# Side-chain replacements in a nanobody against an imm11 family protein

A loop phenylalanine, flanked by proline and glutamate, marks the modelled nanobody site on this imm11 family protein from Flavobacteriales. All structures, gains, losses and neutral effects described here are computational estimates, not measurements.

Target sequence: MKYYFLKHIINEGDIYIPFEYGDSITLLRDNKDSKLKKIPFVGKKETDYYAVTGHVISNHFKTFLELNTIPNIEFIPITFENKKKEELKAYAIKFTTTEDCIDPEKSDVVILLDTIREINKISFKKDFNMKFFLIKGYDYEIVVDNDMKEAMEKSNLKGISFTVIDENYKF

Starting nanobody: QVQLQESGGGLVQPGGSLRLSCAASGDISSFPDLGWYRQSPGKQRELVATITRRGIIYHVYSVKGRFTISRENAKNAWYLQMNSLKPEDTGVYYCHAVDSDGDFSWGQGTQVTVSS

The predicted pose of the binder on its target:
């Protein structure tokens, strides 16, 4: 089974959510008190993946995921606003589980307090088989299998790319 | 639009260190995000690290603990201290800024090569 990291791609003019507001996105996703109720954005071109923090996606990407029946995720609506008070409505993906999918014998990672602190090599457990998930202890990059990658490409989702995770993958 | 210029790249052995600098042509104190991206041969340009106006730091996991980003608004500059370099860190490093109007600025890139 081939797996890929789903990468956030920003081209000039694309809508961008500054990292300064990442904590506010996370608070809103988790239904916690946030000073900001609308999150600032910059740029003008809509894409389908807006921010790694909170895994913020378009309605188009949300609809794609719903049609593909992805377990273990929820979509939390968040409103973003630019300097002109124009609104962008998008969704943070809340993963209800993360996956204990790394083969400890074939991987080179450093784990402290259930958090991955260093990744030098990832190898997946032999019987692991999911299409769209987060690795337990590493919640920054979504992982997809090859079938999901091809489905995303066919759906013409914008603002994403894929990096293969094989035995020779290096960080 | 500010103009950005990187410096500090070069050839270094595994385990070595380099310090990259980005100089901006104008005031960066209000810029919400300043960062470094890299492009390895055959790959797309990826984020390495960013520092916000308030000093919040994000590193991609592969460089966390080895690279340190810092920001010096008074000099219109920011830096990437790269320690414990690995061959996998080889690539062209670009500084990047998001200004207060939401415009992106990129440097021209500086080559970092880690090989024995």
């Amino acid at each position: 089974m081939k797996y890929y990291f789903l990468k956030h791609i920003i081209n000039e003019g694309d809508i961008y959510i500054p990292f300064e507001y990442g904590d506010s996105i996370t608070l809103l996703r988790d239904n916690k008190d946030s000073k900001l109720k609308k999150i600032p954005f910059v740029g003008k071109k809509e894409t389908d993946y807006y921010a790694v923090t909170g895994h913020v996606i378009s309605n188009h990407f949300k609809t794609f995921l719903e049609l593909n029946t992805i377990p273990n995720i929820e979509f939390i609506p968040i409103t973003f606003e630019n300097k002109k008070k124009e609104e962008l409505k998008a969704y943070a993906i809340k993963f209800t589980t993360t996956e204990d999918c790394i083969d400890p014998e074939k991987s080179d990672v450093v784990i402290l307090l259930d958090t991955i602190r260093e990744i030098n090599k990832i190898s997946f457990k032999k019987d692991f088989n999911m299409k769209f998930f987060l690795i337990k202890g590493y919640d920054y990059e979504i992982v997809v299998d090859n079938d999901m990658k091809e489905a995303m490409e066919k759906s013409n989702l914008k603002g994403i790319s894929f990096t293969v995770i094989d035995e020779n993958y290096k960080f | 639009q500010v103009q950005l210029q990187e410096s500090g790249g070069g050839l270094v052995q595994p385990g070595g260190s380099l310090r990259l600098s980005c100089a901006a042509s104008g005031d960066i104190s209000s810029f919400p995000d300043l960062g470094w991206y890299r492009q390895s041969p055959g790959k797309q340009r990826e984020l390495v690290a960013t520092i916000t106006r308030r000093g919040i730091i994000y590193h991609v996991y592969s460089v966390k603990g080895r690279f340190t980003i810092s920001r010096e608004n008074a000099k219109n500059a920011w830096y990437l201290q790269m320690n414990s370099l690995k061959p996998e860190d080889t690539g062209v490093y670009y500084c990047h800024a998001v200004d207060s109007d939401g415009d992106f600025s990129w440097g021209q890139g500086t080559q970092v090569t880690v090989s024995s």

Numbering is sequential along each chain, not by an antibody scheme. Each step modifies the incumbent, the best design so far.

## 1. Gly102 to Trp

Binder Gly102, in CDR3, only grazes target Val42 and Gly43. What Trp does here is improve predicted binding, and the variant becomes the incumbent. The indole lies against target Pro40, Val42, Asn82 and Lys83, probably covering surface that glycine leaves bare. The pose also shifts, and binder Arg54 gains a salt bridge to target Asp23.

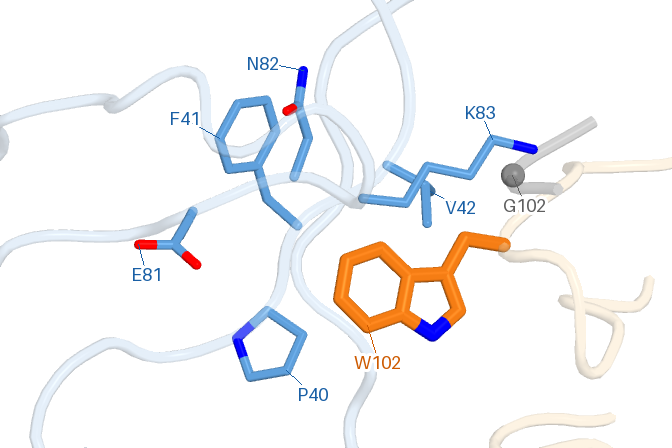
Gly102 (gray) to Trp (orange), with target Pro40, Val42, Asn82 and Lys83 in blue. Only one of the repeated predictions is pictured each time, with dashes for its possible hydrogen bonds; only those that persist from model to model count as bonds in the text.

## 2. Tyr58 to Lys

Binder Tyr58, in CDR2, rests on target Phe19. When Lys takes its place, predicted affinity falls sharply. Lysine reaches target Phe19 and Tyr140, but a flexible, charged chain is probably a poor substitute for an aromatic ring there.

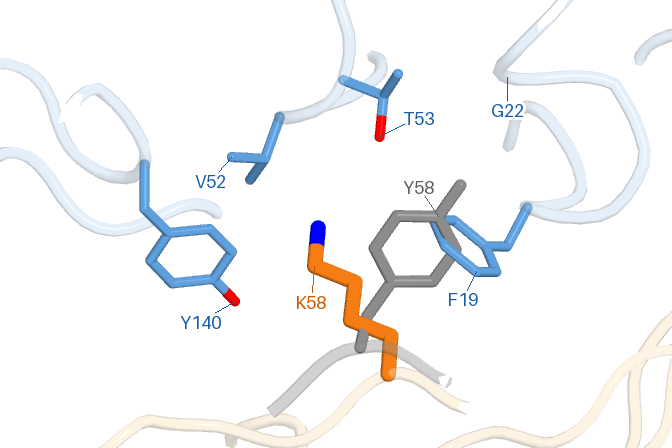
Tyr58 to Lys, with target Phe19 and Tyr140.

## 3. Arg53 to Pro, Trp102 to Phe

Binder Arg53, in CDR2, holds target Glu20 by a salt bridge and a backbone hydrogen bond, while Trp102 covers the target's Pro40 patch. With Pro and Phe, the modelled association seems to deteriorate greatly. Pro53 merely touches target Glu20, and Phe102 meets target Tyr21, Pro40 and Val42. Losing the polar bonds is a plausible cause, though this step cannot separate the replacements.

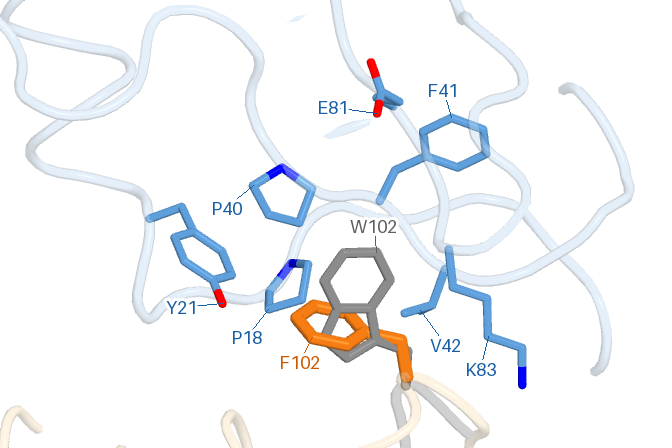
Trp102 to Phe, with target Tyr21, Pro40 and Val42.

## 4. Asp33 to Met, Thr50 to Phe

Binder Asp33, in CDR1, hydrogen-bonds to target Tyr16 and the backbone of target Phe19 and Glu20; CDR2 Thr50 contacts the same phenylalanine. The predicted outcome of Met and Phe is a large loss of binding. No reliable pose emerges, perhaps because both are bulkier and methionine cannot reproduce the carboxylate's bonds.

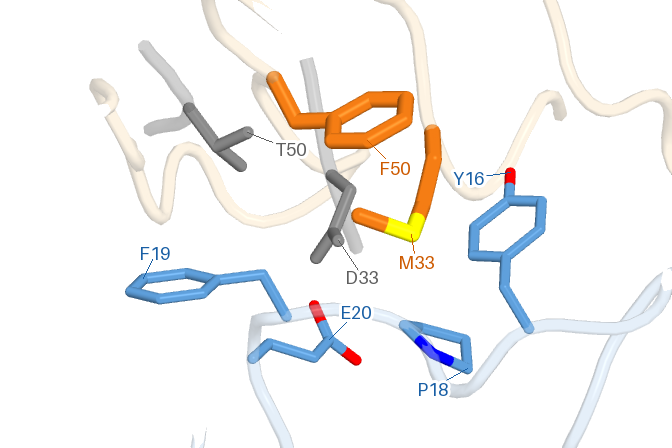
Asp33 to Met and Thr50 to Phe, with target Tyr16 and Phe19.

## 5. Asp33 to Leu, Thr52 to Ser

Binder Asp33 bonds to the target's Phe19 loop, where CDR2 Thr52 touches the ring and hydrogen-bonds to target Glu20. The Leu and Ser variant is predicted to bind far worse. Its placement is uncertain, but leucine, roughly aspartate's shape without its hydrogen-bond acceptors, may leave the target backbone unsatisfied.

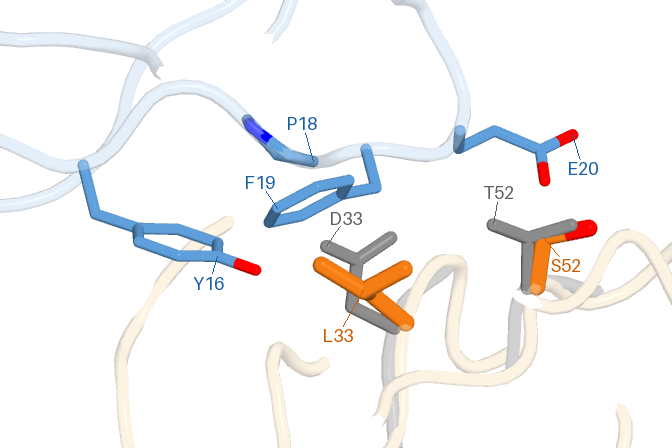
Asp33 to Leu and Thr52 to Ser, laid onto the incumbent's pose beside target Phe19 and Glu20.

## 6. Asp33 to Tyr, Trp102 to Leu

Binder Asp33 sits against target Tyr16, Pro18 and Phe19, and Trp102 against target Pro40 and Val42. Tyr and Leu are evaluated together, and the computed call is strongly unfavorable. No contacts can be assigned with confidence; tyrosine may be too large for the aspartate's niche.

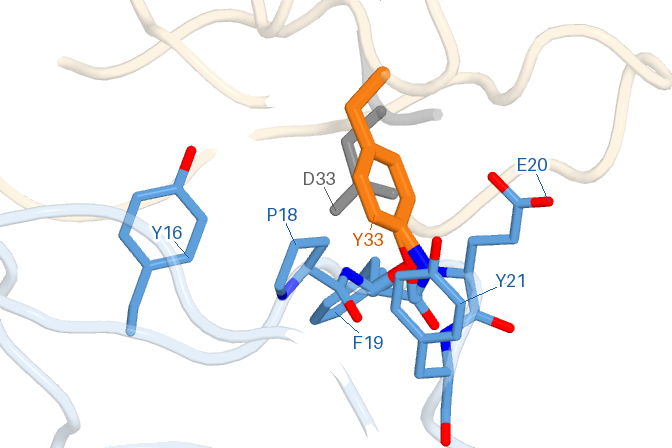
Asp33 to Tyr, with target Tyr16, Pro18 and Phe19.

## 7. His96 to Leu, Phe104 to Leu

In CDR3, His96 scarcely reaches target Tyr16, while Phe104 contacts target Ile10 and Tyr16. What the two leucines do is boost predicted binding, and both are carried forward. Each lies against target Tyr16, and Leu104 trades target Ile10 for Val42. Together they probably give the tyrosine a snugger nonpolar surround.

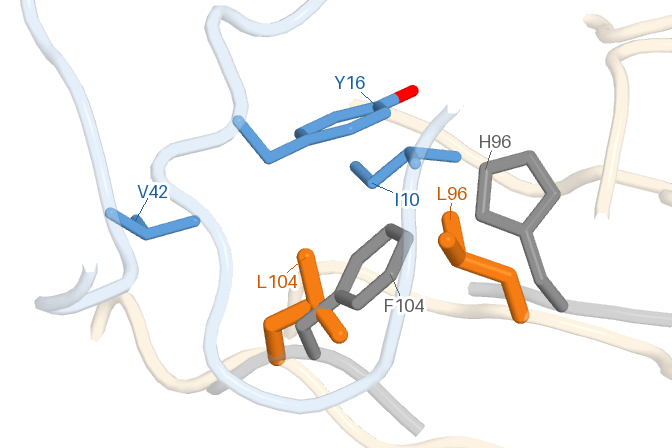
His96 to Leu and Phe104 to Leu, with target Ile10, Tyr16 and Val42.

## 8. Asp33 to Tyr, Thr52 to Ile, Leu96 to Lys

Binder Asp33 and Thr52 hydrogen-bond to the target's Phe19 loop, and Leu96 leans on target Tyr16. When Tyr, Ile and Lys go in, predicted affinity drops steeply. The complex has no dependable geometry. Removing the aspartate's bonds or putting charge into a nonpolar contact could each contribute.

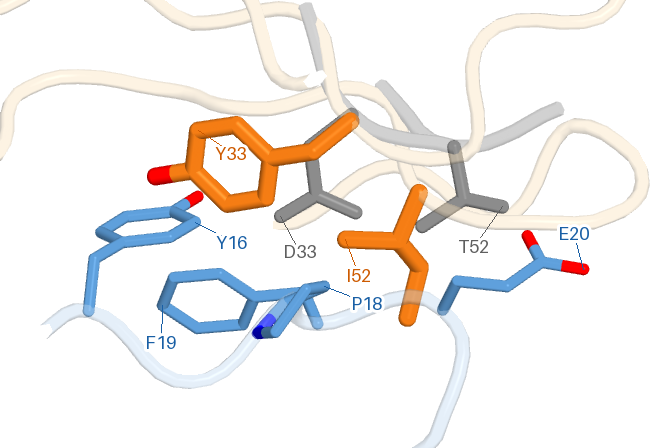
Asp33 to Tyr and Thr52 to Ile, laid onto the incumbent's pose beside target Tyr16, Phe19 and Glu20.

## 9. Asp103 to Phe

Binder Asp103, in CDR3, forms a salt bridge with target Lys83. With Phe, the modelled association seems to hold, and the incumbent stays. Phe103 finds no lasting partner, but binder Asp101 takes over the salt bridge, which may offset the loss.

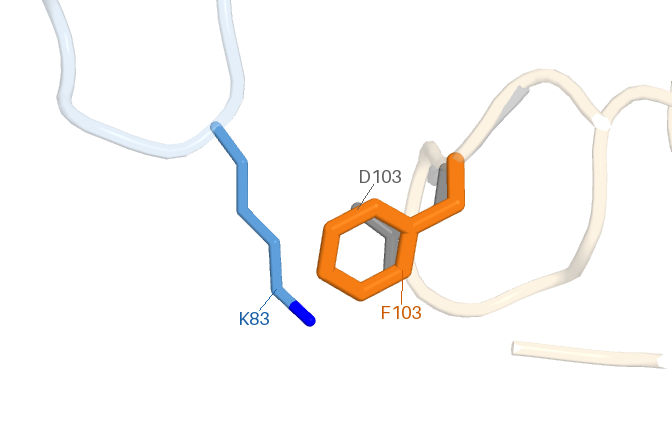
Asp103 to Phe, with target Lys83.

## 10. Tyr58 to Trp, Leu96 to Trp

Binder Tyr58 and Leu96 contact target Phe19 and Tyr16, respectively. The outcome of Trp at both is a predicted loss of binding. Each keeps its partner, so those contacts do not explain the result, although binder Asp33 now lies near the like-charged target Glu20.

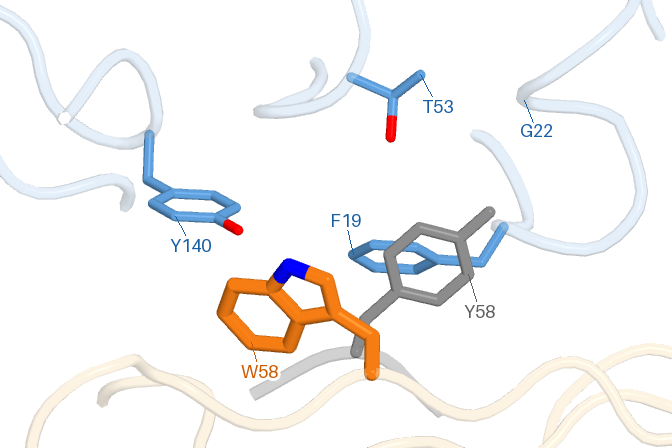
Tyr58 to Trp, with target Phe19 and Tyr140.

## 11. Pro32 to His, Thr52 to Val, Ile56 to Gln

CDR1 Pro32 touches target Glu20, binder Thr52 hydrogen-bonds to it, and CDR2 Ile56 has no steady partner. The His, Val and Gln variant is expected to bind better, and becomes the incumbent. His32 hydrogen-bonds to target Glu20, Val52 keeps threonine's packing, and Gln56 brushes target Asp23. Binder Tyr58 also gains a bond to the backbone of target Phe19. These gains may outweigh the polar contacts lost at binder positions 52 to 54, but no single replacement can be credited.

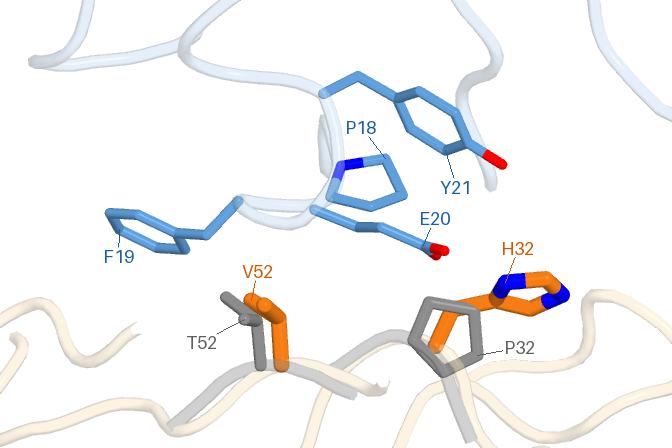
Pro32 to His and Thr52 to Val, with target Phe19 and Glu20.

## 12. Asp33 to Ser, Val52 to Arg, Arg53 to Gly

Binder Asp33, Val52 and Arg53 together grip target Phe19 and Glu20. Ser, Arg and Gly are assessed jointly, and the predicted effect on binding is strongly unfavorable. No trustworthy pose results, plausibly because the aspartate's hydrogen bonds and the Arg53 salt bridge are removed at once.

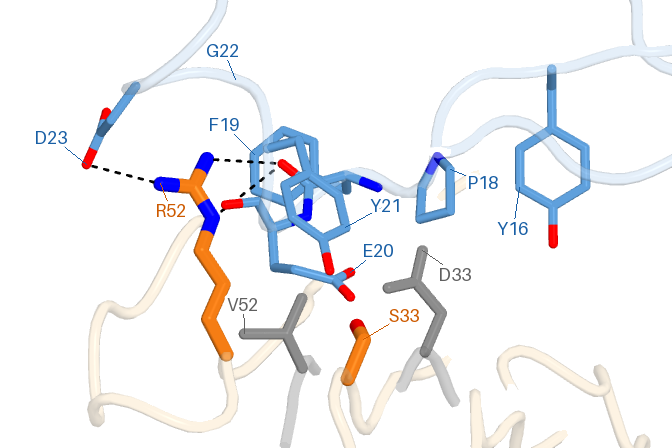
Asp33 to Ser and Val52 to Arg, with target Tyr16, Phe19 and Glu20.

## 13. Tyr58 to Pro, Asp101 to Ser

Binder Tyr58 lies against target Phe19 and bonds to its backbone, while the backbone of CDR3 Asp101 bonds to target Lys83. What Pro and Ser do is reduce predicted binding. Ser101 preserves its bond, whereas Pro58 retains only packing. That loss may matter, along with those between framework Tyr61 and target Ile119 and Phe171.

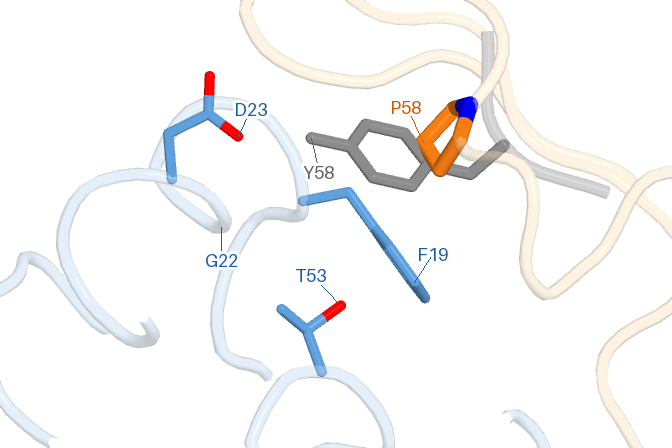
Tyr58 to Pro, with target Phe19 and Gly22.

## 14. Val52 to Thr, Leu96 to His, Trp102 to Tyr

Binder Val52 contacts target Phe19 and Glu20, Leu96 target Tyr16, and Trp102 target Tyr21, Pro40, Val42 and Lys83. When Thr, His and Tyr are introduced, computed affinity falls. Most packing persists, and Tyr102 loses target Lys83 but hydrogen-bonds to target Tyr21. The contacts offer no clear cause; burying more polar groups may carry a cost.

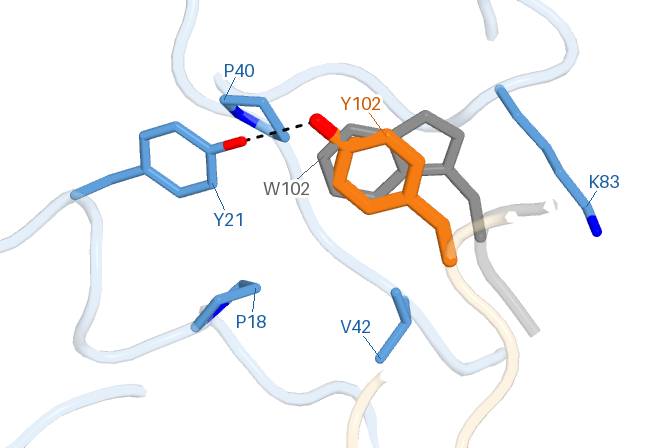
Trp102 to Tyr, with target Tyr21, Pro40 and Val42.

## 15. Trp102 to Phe

Binder Trp102 spans target Tyr21, Pro40, Val42 and Lys83. With Phe alone, the predicted association seems to hold, and the incumbent is retained. The smaller ring keeps all but the lysine, so the nonpolar patch appears to be what counts. This suggests that Pro53 drives the loss in step 3, although the background differs.

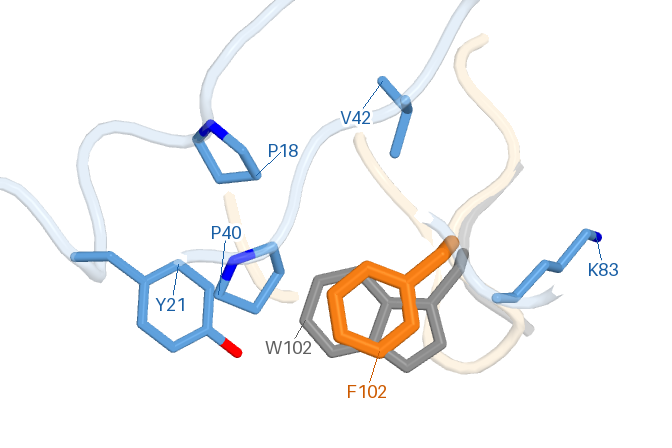
Trp102 to Phe, with target Tyr21, Pro40, Val42 and Lys83.

## What the target asks of a binder

The best design is that of step 11, with a confidently modelled interface and far better predicted binding than the start. It carries His32, Val52, Gln56, Leu96, Trp102 and Leu104.

Final nanobody: QVQLQESGGGLVQPGGSLRLSCAASGDISSFHDLGWYRQSPGKQRELVATIVRRGQIYHVYSVKGRFTISRENAKNAWYLQMNSLKPEDTGVYYCLAVDSDWDLSWGQGTQVTVSS

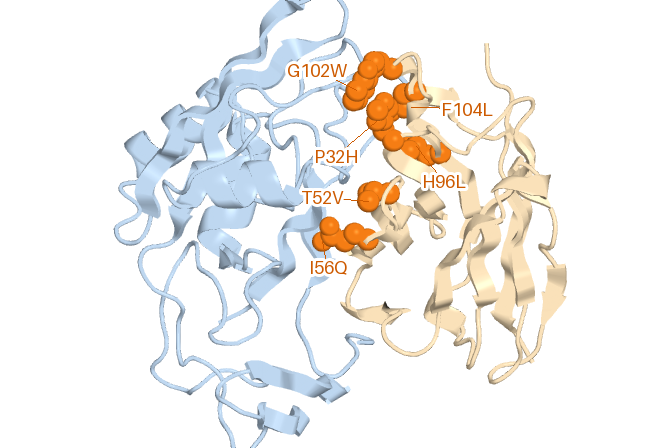
The final complex, with the target pale blue, the binder pale orange and the replaced side chains as orange spheres.

The predictions favor a binder that wraps the target loop from Tyr16 to Tyr21. Binder Asp33 supplies a compact hydrogen-bond acceptor, while His32 and Arg53 offer a hydrogen bond and a positive charge to target Glu20. Target Phe19 is best served by Tyr58 with small side chains at binder positions 50 and 52, and target Tyr16 by the leucine pair at 96 and 104. Binder position 102 favors a hydrophobic ring, Trp or Phe, whereas the charge at 103 appears dispensable.

The predictions disfavor Lys at binder position 58, and the variants with Trp or Pro there also fare worse. Every variant lacking Asp33 or Arg53 fares far worse, so both are best retained, although neither is ever replaced on its own.